# Side-chain replacements in a minibinder against a *Staphylococcus capitis* DUF5067 protein

A lone tryptophan lay amid lysines and arginines at the modelled binding site of the target, a DUF5067 domain-containing protein from *Staphylococcus capitis*. All structures, and the effects of all sequence changes, were computed rather than measured.

Target sequence: KETNNNIVQLKNNKLVLDKQIIKIKRIFILRDPRNNATDLAIQYKVKSKSDKYNVTVKNSWEKGFRILQNDKPLEMRKNIKHLYHYRKWLTKNDEKIEKGETRKGMVIYHLNNAQKVVLQAKQGYEGKILAEQDYPISELKTVDLN

Starting binder sequence: NFENLTPEQFVDAAVKELKTMDKEAIKIQYEIYRSMFISRFAIGGKMTEEVDQEATDLKDEYEDLIEEAEEAAQ

In silico complex, binder last:
């Protein structure tokens, strides 16, 4: 049994890293009502602390977070063309964020089942797990895709 | 006047007005705009995908304005 005294819930939904600050804004379920396929959606913001490094919303999410279900990483949804109403959160993933500026980001994962998901915050790409938060699927708001 | 605005236009107009206010006024007026938005666009207590996201964007802009006001007071 490993002692894990430093893993706590993420304070204020905020993760502070060396080159960026990431704040979780919303976690919810996207459901396609035609086939009941469900995805986990997370909206977040990234504030850049650096002009030297290419800080983007995409690489910041990958650097700071991991999403698990049943101890396995969830697969990211690739087909986002029917997500028009989320375009302000999806369209600038790879653009550099200038120092001091904040940008919207969104990630979407296919859910494998109705079991809880675990959000892990980490200190960098290969970093120590800093915080862990459980999200039972039944407690998340579901939004039907139109 | 907010007559005939789409959800996106409503939120844009509300945010524009909130940006002219101090912190305490923003808190009060945001709740008024939020209530107006829900009353106007949530039919039978249900929100379409568009309406839900625009309500989320209004909340997000509000939170940013409050955070900025608190940082400026330091």
């Amino acid at each position: 049994k490993e002692t894990n005294n430093n893993i706590v819930q993420l304070k204020n939904n905020k993760l502070v890293l060396d080159k960026q600050i990431i704040k979780i804004k919303r976690i919810f379920i996207l459901r396609d009502p035609r086939n009941n396929a469900t995805d986990l959606a997370i909206q977040y913001k990234v504030k850049s602390k650096s002009d030297k490094y290419n800080v983007t919303v995409k690489n910041s999410w990958e650097k700071g977070f991991r999403i698990l279900q049943n101890d396995k990483p969830l697969e990211m949804r690739k087909n986002i063309k029917h997500l028009y109403h989320y375009r302000k959160w999806l369209t600038k993933n790879d653009e550099k964020i200038e120092k001091g500026e904040t940008r919207k980001g969104m990630v979407i994962y296919h859910l494998n089942n109705a079991q809880k998901v675990v959000l892990q915050a980490k200190q960098g790409y290969e970093g120590k797990i800093l915080a862990e938060q459980d999200y039972p699927i039944s407690e998340l708001k579901t939004v039907d895709l139109n | 006047n907010f007559e005939n605005l789409t959800p996106e236009q409503f939120v844009d107009a509300a945010v524009k007005e909130l940006k002219t206010m101090d912190k305490e006024a923003i808190k009060i007026q945001y709740e008024i705009y939020r209530s107006m938005f829900i009353s106007r666009f949530a039919i039978g207590g249900k929100m379409t995908e568009e309406v839900d996201q625009e309500a989320t964007d209004l909340k997000d802009e509000y939170e940013d304005l409050i955070e900025e006001a608190e940082e400026a007071a330091q």

The 74-residue binder laid its acidic third helix across the site, from the target's His85 and Tyr86, past Arg26 and Trp89, to Lys25 and Lys45. Its first helix reached the target's Arg87 and Lys88. Each round modified the best design so far, the incumbent, and was judged against it.

## Helix 1 and the acidic face of helix 3

In round 1, the D12N binder was predicted to bind about as avidly as the starting design, which remained the incumbent. Both side chains only grazed the target's Lys88 from helix 1, suggesting that this charge mattered little here. New salt bridges from the binder's Glu54 and Asp57 to that lysine brought no evident benefit.

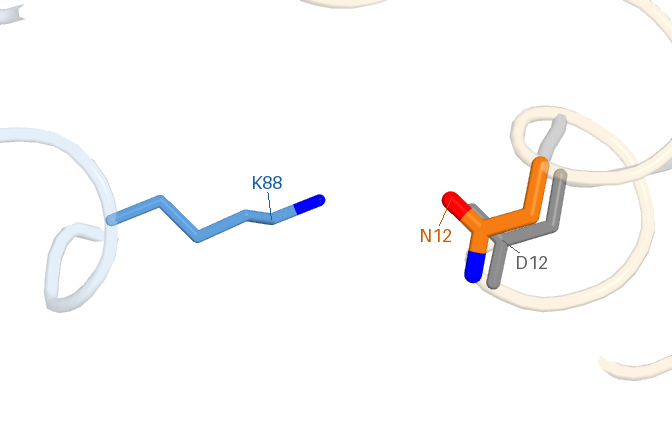
D12N beside target Lys88, with the old side chain in gray, the new in orange and the target in blue. In every panel, a dashed line is a polar contact in that particular model; the discussion ignores those that don't recur across predictions.

Round 2 tested E49A, and the computed verdict was beneficial. Early in helix 3, Glu49 had rested against the target's His85, Tyr86, Val143 and Leu145, hydrogen-bonding to Tyr86 and the Asn146 backbone. Alanine merely brushed this patch. Partly burying a carboxylate may have cost more than those bonds repaid. E49A was retained.

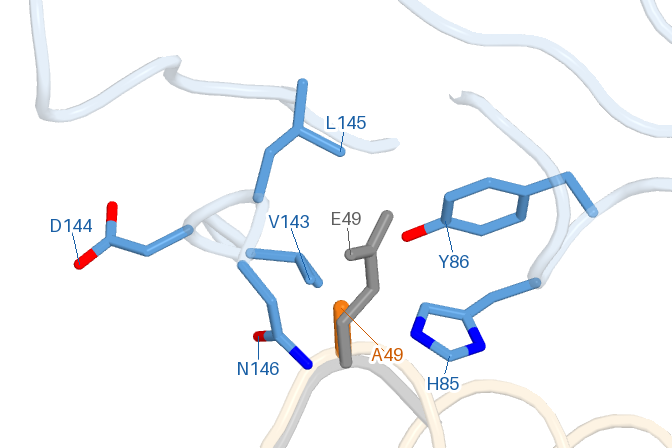
E49A among target His85, Tyr86, Val143, Asp144, Leu145 and Asn146.

With E50G, E54I, E63D and E67S swapped in, round 3 yielded a far weaker predicted binder, which was discarded. In that order, the glutamates had leaned on the target's His85, grazed Lys88, and paired with Lys25 and Lys23. The variant could not be placed reliably. Lost negative charge and a helix-loosening glycine were plausible but inseparable causes.

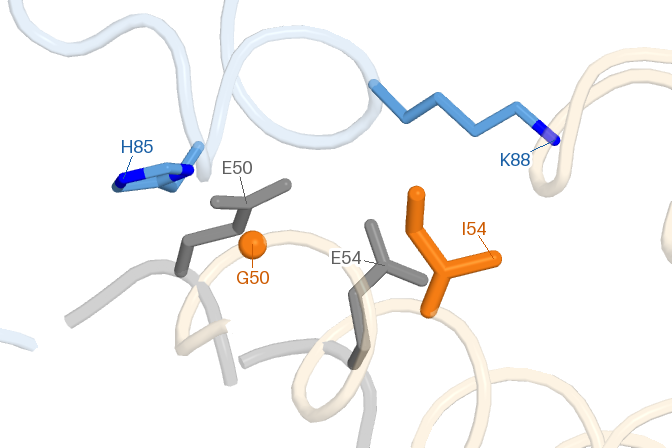
E50G and E54I with target His85 and Lys88.

## The binder's body and the surface facing target Arg26

In round 4, S35A with A55L produced tighter predicted binding than the incumbent, and both were carried forward. Neither position 35 in helix 2 nor position 55 in helix 3 held a steady target contact before or after, so contacts did not explain the gain. Either replacement might have stabilized the binder's own fold.

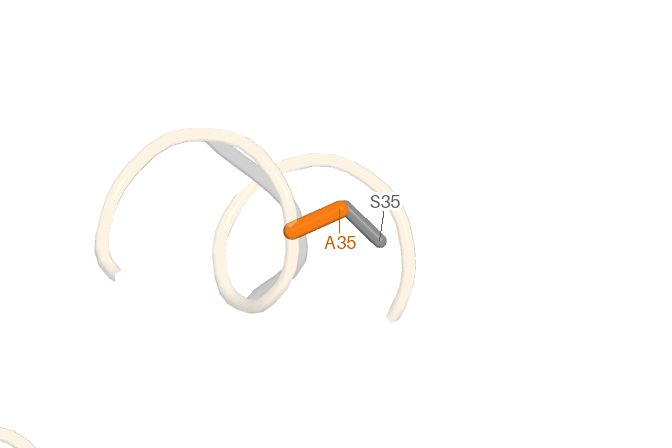
S35A, with no target residue near enough to be drawn.

T56S, in round 5, was modelled as a probable improvement and was kept. Midway along helix 3, threonine had only skimmed the target's Arg26 and Gln43, whereas serine settled against Arg26. Removing a methyl group perhaps let the helix approach the arginine more closely.

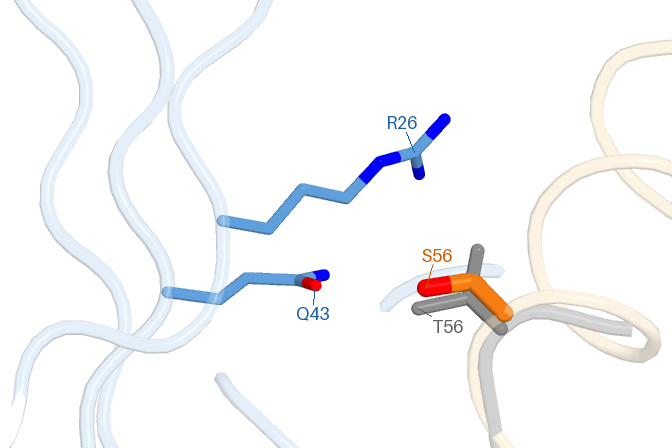
T56S with target Arg26 and Gln43.

The D52E binder of round 6 was expected to bind less avidly than the incumbent and was dropped. Asp52 had formed salt bridges with the target's Arg26 and Lys141. Glutamate preserved both and added packing against Lys141 and Val143, so the contacts offered no obvious explanation. The longer side chain may have reached the same partners only with strain.

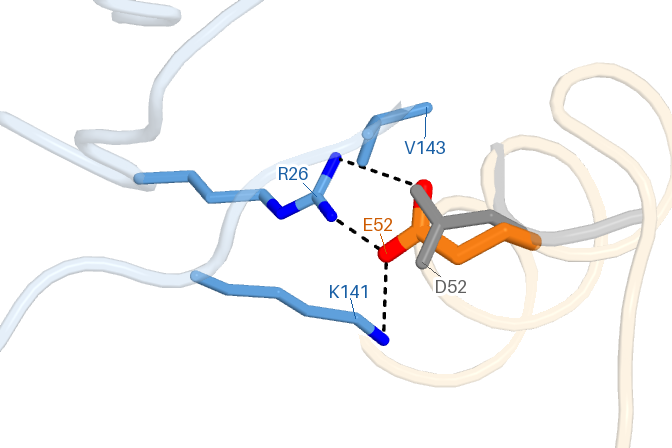
D52E with target Arg26, Lys141 and Val143.

## The loop and the outer salt bridges

Round 7 assessed T48Y, which was predicted to be inconsequential and was not adopted. In the loop before helix 3, threonine had scarcely reached the target's Asn146, while tyrosine lay against Asp144 and Asn146. The binder's Ala49 also gained contacts, including a backbone hydrogen bond to target Asp144, but its Glu67 lost target Lys23. Gains at one end of the helix possibly offset the loss at the other.

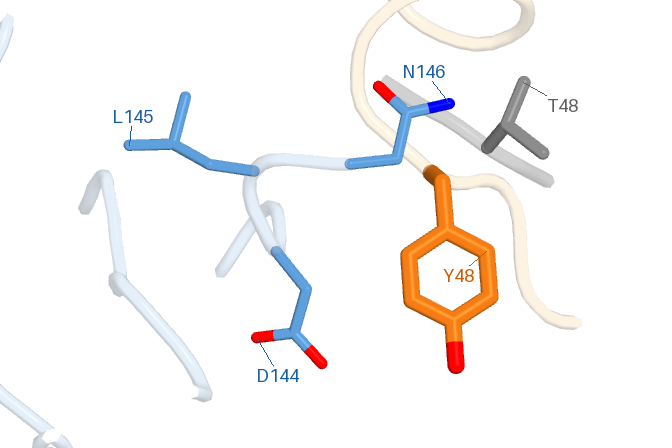
T48Y with target Asp144, Leu145 and Asn146.

Introducing D12N and E61R in round 8 left a far weaker predicted binder, and the incumbent stood. Asp12 had by then formed a salt bridge with the target's Lys88, and Glu61 with Lys104. Neither new residue held a steady contact, and the binder's Asp57 lost its hydrogen bond to target Trp89. Placing arginine near a lysine seemed the likelier cause, although D12N had been tested alone only in an earlier design.

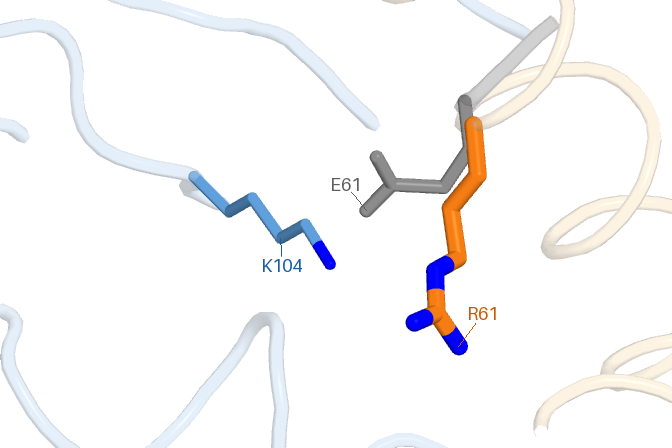
E61R beside target Lys104.

In round 9, E8N, D52N, E54D and E61R together produced far looser predicted binding than the incumbent and were rejected. The original acids had bridged to the target's Arg87 and Lys88 from position 8, Arg26 and Lys141 from 52, and Lys104 from 61, while Glu54 grazed Lys88. No dependable binding arrangement emerged, plausibly because removing three acids and adding a base suited this positive surface poorly.

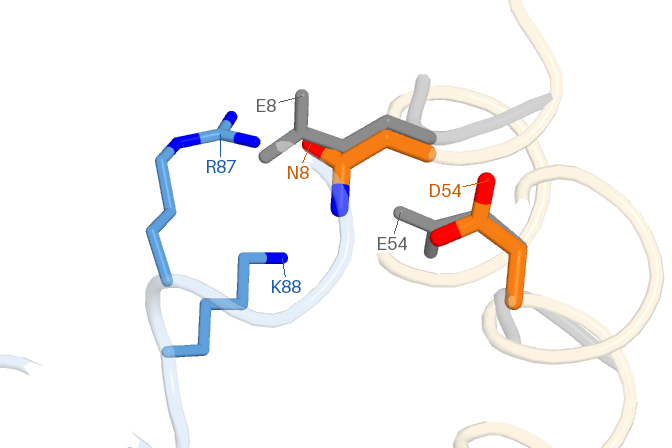
E8N and E54D near target Arg87 and Lys88, with the variant laid onto the earlier design's pose.

E8F with E50I, in round 10, was computed to be a probable impairment and was set aside. Isoleucine rested on the target's His85 as glutamate had. Phenylalanine still lay against target Lys88 but could not form Glu8's salt bridges. The binder's Asp12 and Glu61 also lost their bridges, while Glu54 and Asp57 took up Lys88. Hydrophobic contact apparently did not make up for lost charge.

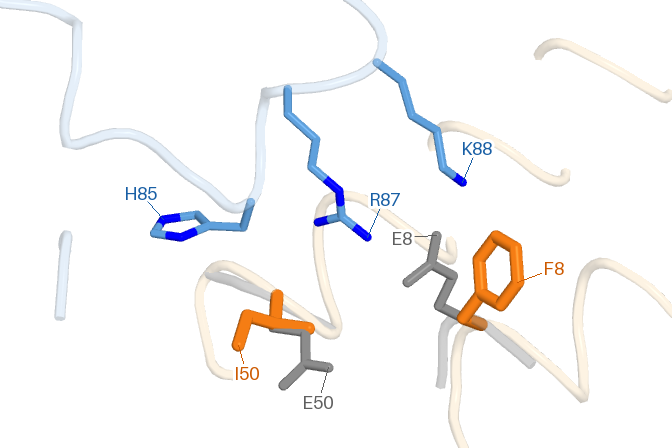
E8F and E50I with target His85, Arg87 and Lys88.

In round 11, the E61D binder was predicted to bind about as avidly as the incumbent, so Glu61 stayed. The shorter acid lost its salt bridge to the target's Lys104, while the binder's Asp52 gained contact with target Val143. The bridge thus appeared dispensable, suggesting that any harm from E61R came from reversing the charge.

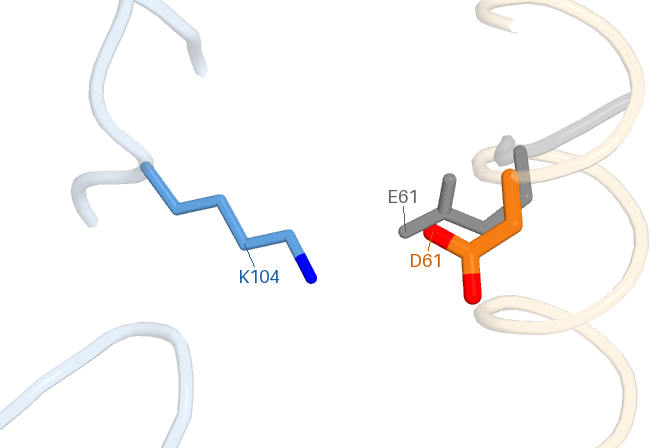
E61D beside target Lys104.

## The central stretch of helix 3

Round 12 combined K46H, Q53W, S56D and D60E; the computed verdict was strongly detrimental, and none was kept. The binder's loop residue Lys46 had brushed target Asp144. Gln53 had hydrogen-bonded to the target's Arg26 and Gln43 and rested on Tyr86, with Ser56 also against Arg26. Asp60 had paired with the target's Lys25 and Lys45 and touched Trp89. The variant's position was too uncertain to assign contacts, but a bulky tryptophan or a larger residue at 56 may have crowded Arg26.

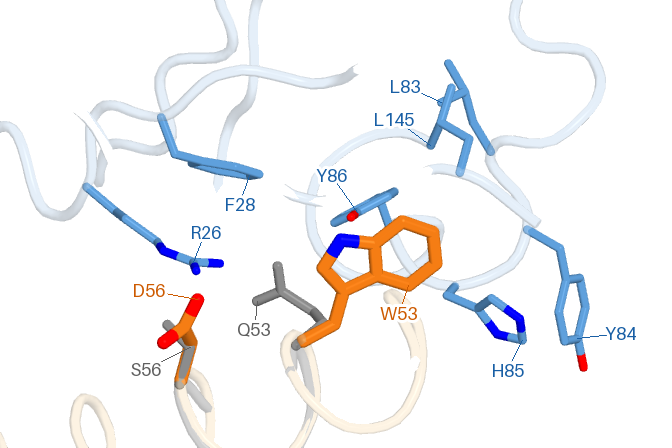
Q53W and S56D laid onto the earlier design's pose, near target residues including Arg26, Phe28, His85 and Tyr86.

With D52S swapped in, round 13 gave a far weaker predicted binder, and Asp52 was retained. Serine exchanged the salt bridges to the target's Arg26 and Lys141 for a hydrogen bond to Lys141. The binder's Gln53, Asp60 and Glu63 also lost interactions with target Arg26, Trp89 and Lys25, respectively. Although other acids formed new bridges, these scattered losses suggested that Asp52 helped align the whole helix.

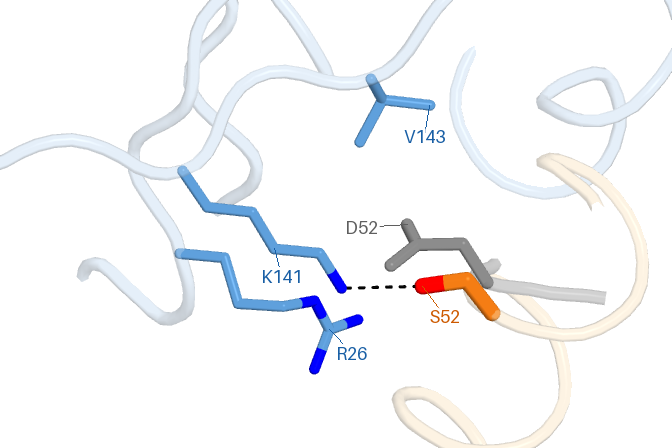
D52S with target Arg26, Lys141 and Val143.

In round 14, I28K, A49N, S56A and D60S produced tighter predicted binding than the incumbent, and all were carried forward. Position 28, in helix 2, had no steady target contact in either form. Asn49 replaced alanine's glancing contacts with packing and a hydrogen bond to the target's Asn146, while Ala56 stayed against target Arg26. Ser60 gave up aspartate's salt bridges and packing but hydrogen-bonded to target Lys45. The binder's Glu61 switched from target Lys104 to Lys45, and its Asp57 settled against target Trp89. An uncharged hydrogen bond at 49 may have helped, but no replacement was isolated.

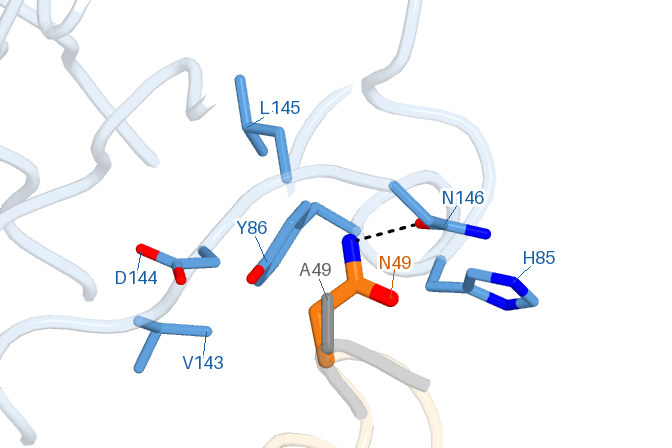
A49N among target His85, Tyr86, Val143, Asp144, Leu145 and Asn146.

D52E, applied to the new incumbent in round 15, was modelled as a probable severe impairment and was discarded. Glutamate kept the bridge to the target's Lys141 but lost Arg26, which paired with the binder's Asp57 instead. The binder's Asn49, Gln53 and Asp57 lost hydrogen bonds to target Asn146, Arg26 and Trp89, respectively. Length therefore appeared to matter at 52, as well as charge.

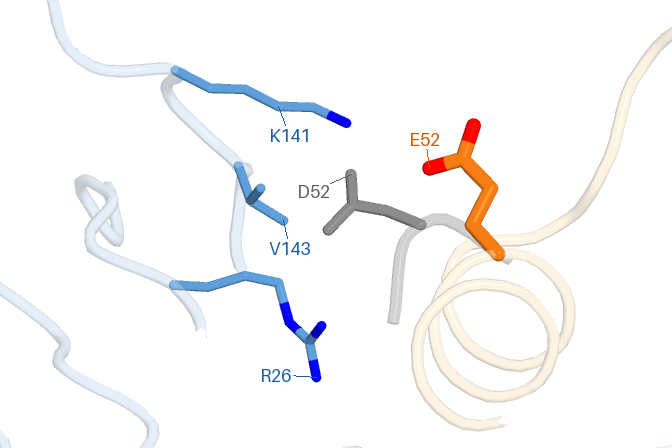
D52E alongside target Arg26, Lys141 and Val143.

The round 16 binder, carrying E50W, D52Q, E54M and E63D, was expected to bind far less avidly, and the incumbent stood. Trp50 kept contact with the target's His85 and added a hydrogen bond. However, bridges to target Arg26 and Lys141 vanished at position 52, to Lys88 at 54, and to Lys25 at 63. The binder's Gln53 also lost its hydrogen bonds. Given the single replacements at 52, losing that aspartate probably contributed.

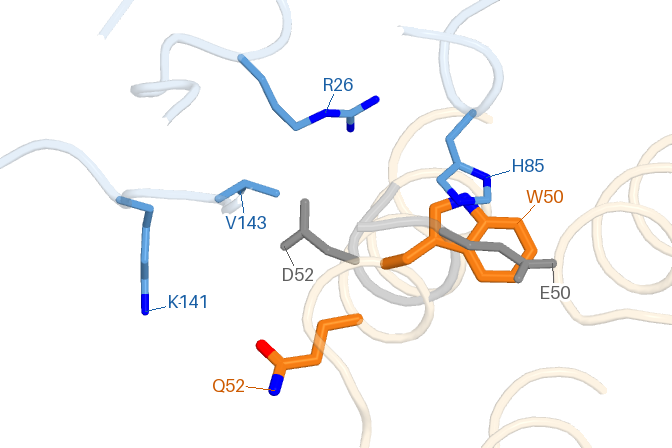
D52Q and E50W with target Arg26, His85, Lys141 and Val143.

## The interface as a whole

The best design came from round 14 and differed from the start by I28K, S35A, E49N, A55L, T56A and D60S. It was predicted to bind far better than the starting design, with a confidently modelled interface.

Final binder sequence: NFENLTPEQFVDAAVKELKTMDKEAIKKQYEIYRAMFISRFAIGGKMTNEVDQELADLKSEYEDLIEEAEEAAQ

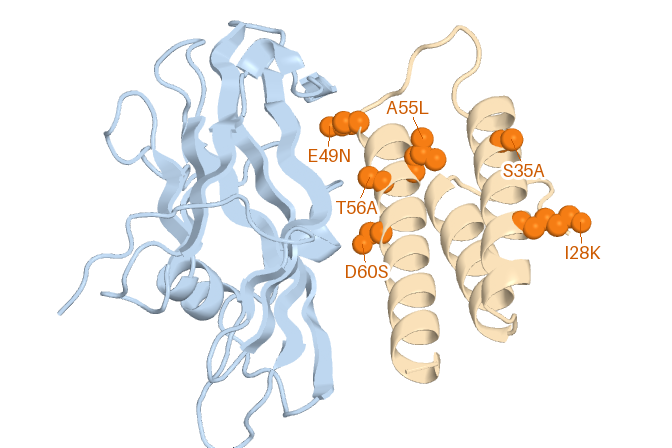
The final complex, with the target in pale blue, the binder in pale orange and side chains that differ from the start as orange spheres.

The predictions favored an acidic helix anchored by Asp52, whose short side chain joined the target's Arg26 and Lys141. Nearby, the binder's Gln53 hydrogen-bonded to target Arg26 and Gln43, and its Asp57 engaged target Lys88 and Trp89, although neither was varied alone. The binder's Glu8, Glu54, Glu61, Glu63, Asp64 and Glu67 met the surrounding basic residues, while Glu50 lay against target His85.

The favored designs also had a small, uncharged side chain at 56, serine or alanine, and alanine or asparagine at 49. Position 60 tolerated serine, at least alongside other changes. The predictions argued against lengthening or neutralizing Asp52 and, on the less direct evidence of combined replacements, against removing several acids, putting a positive charge at 61, or adding bulk opposite the target's Arg26.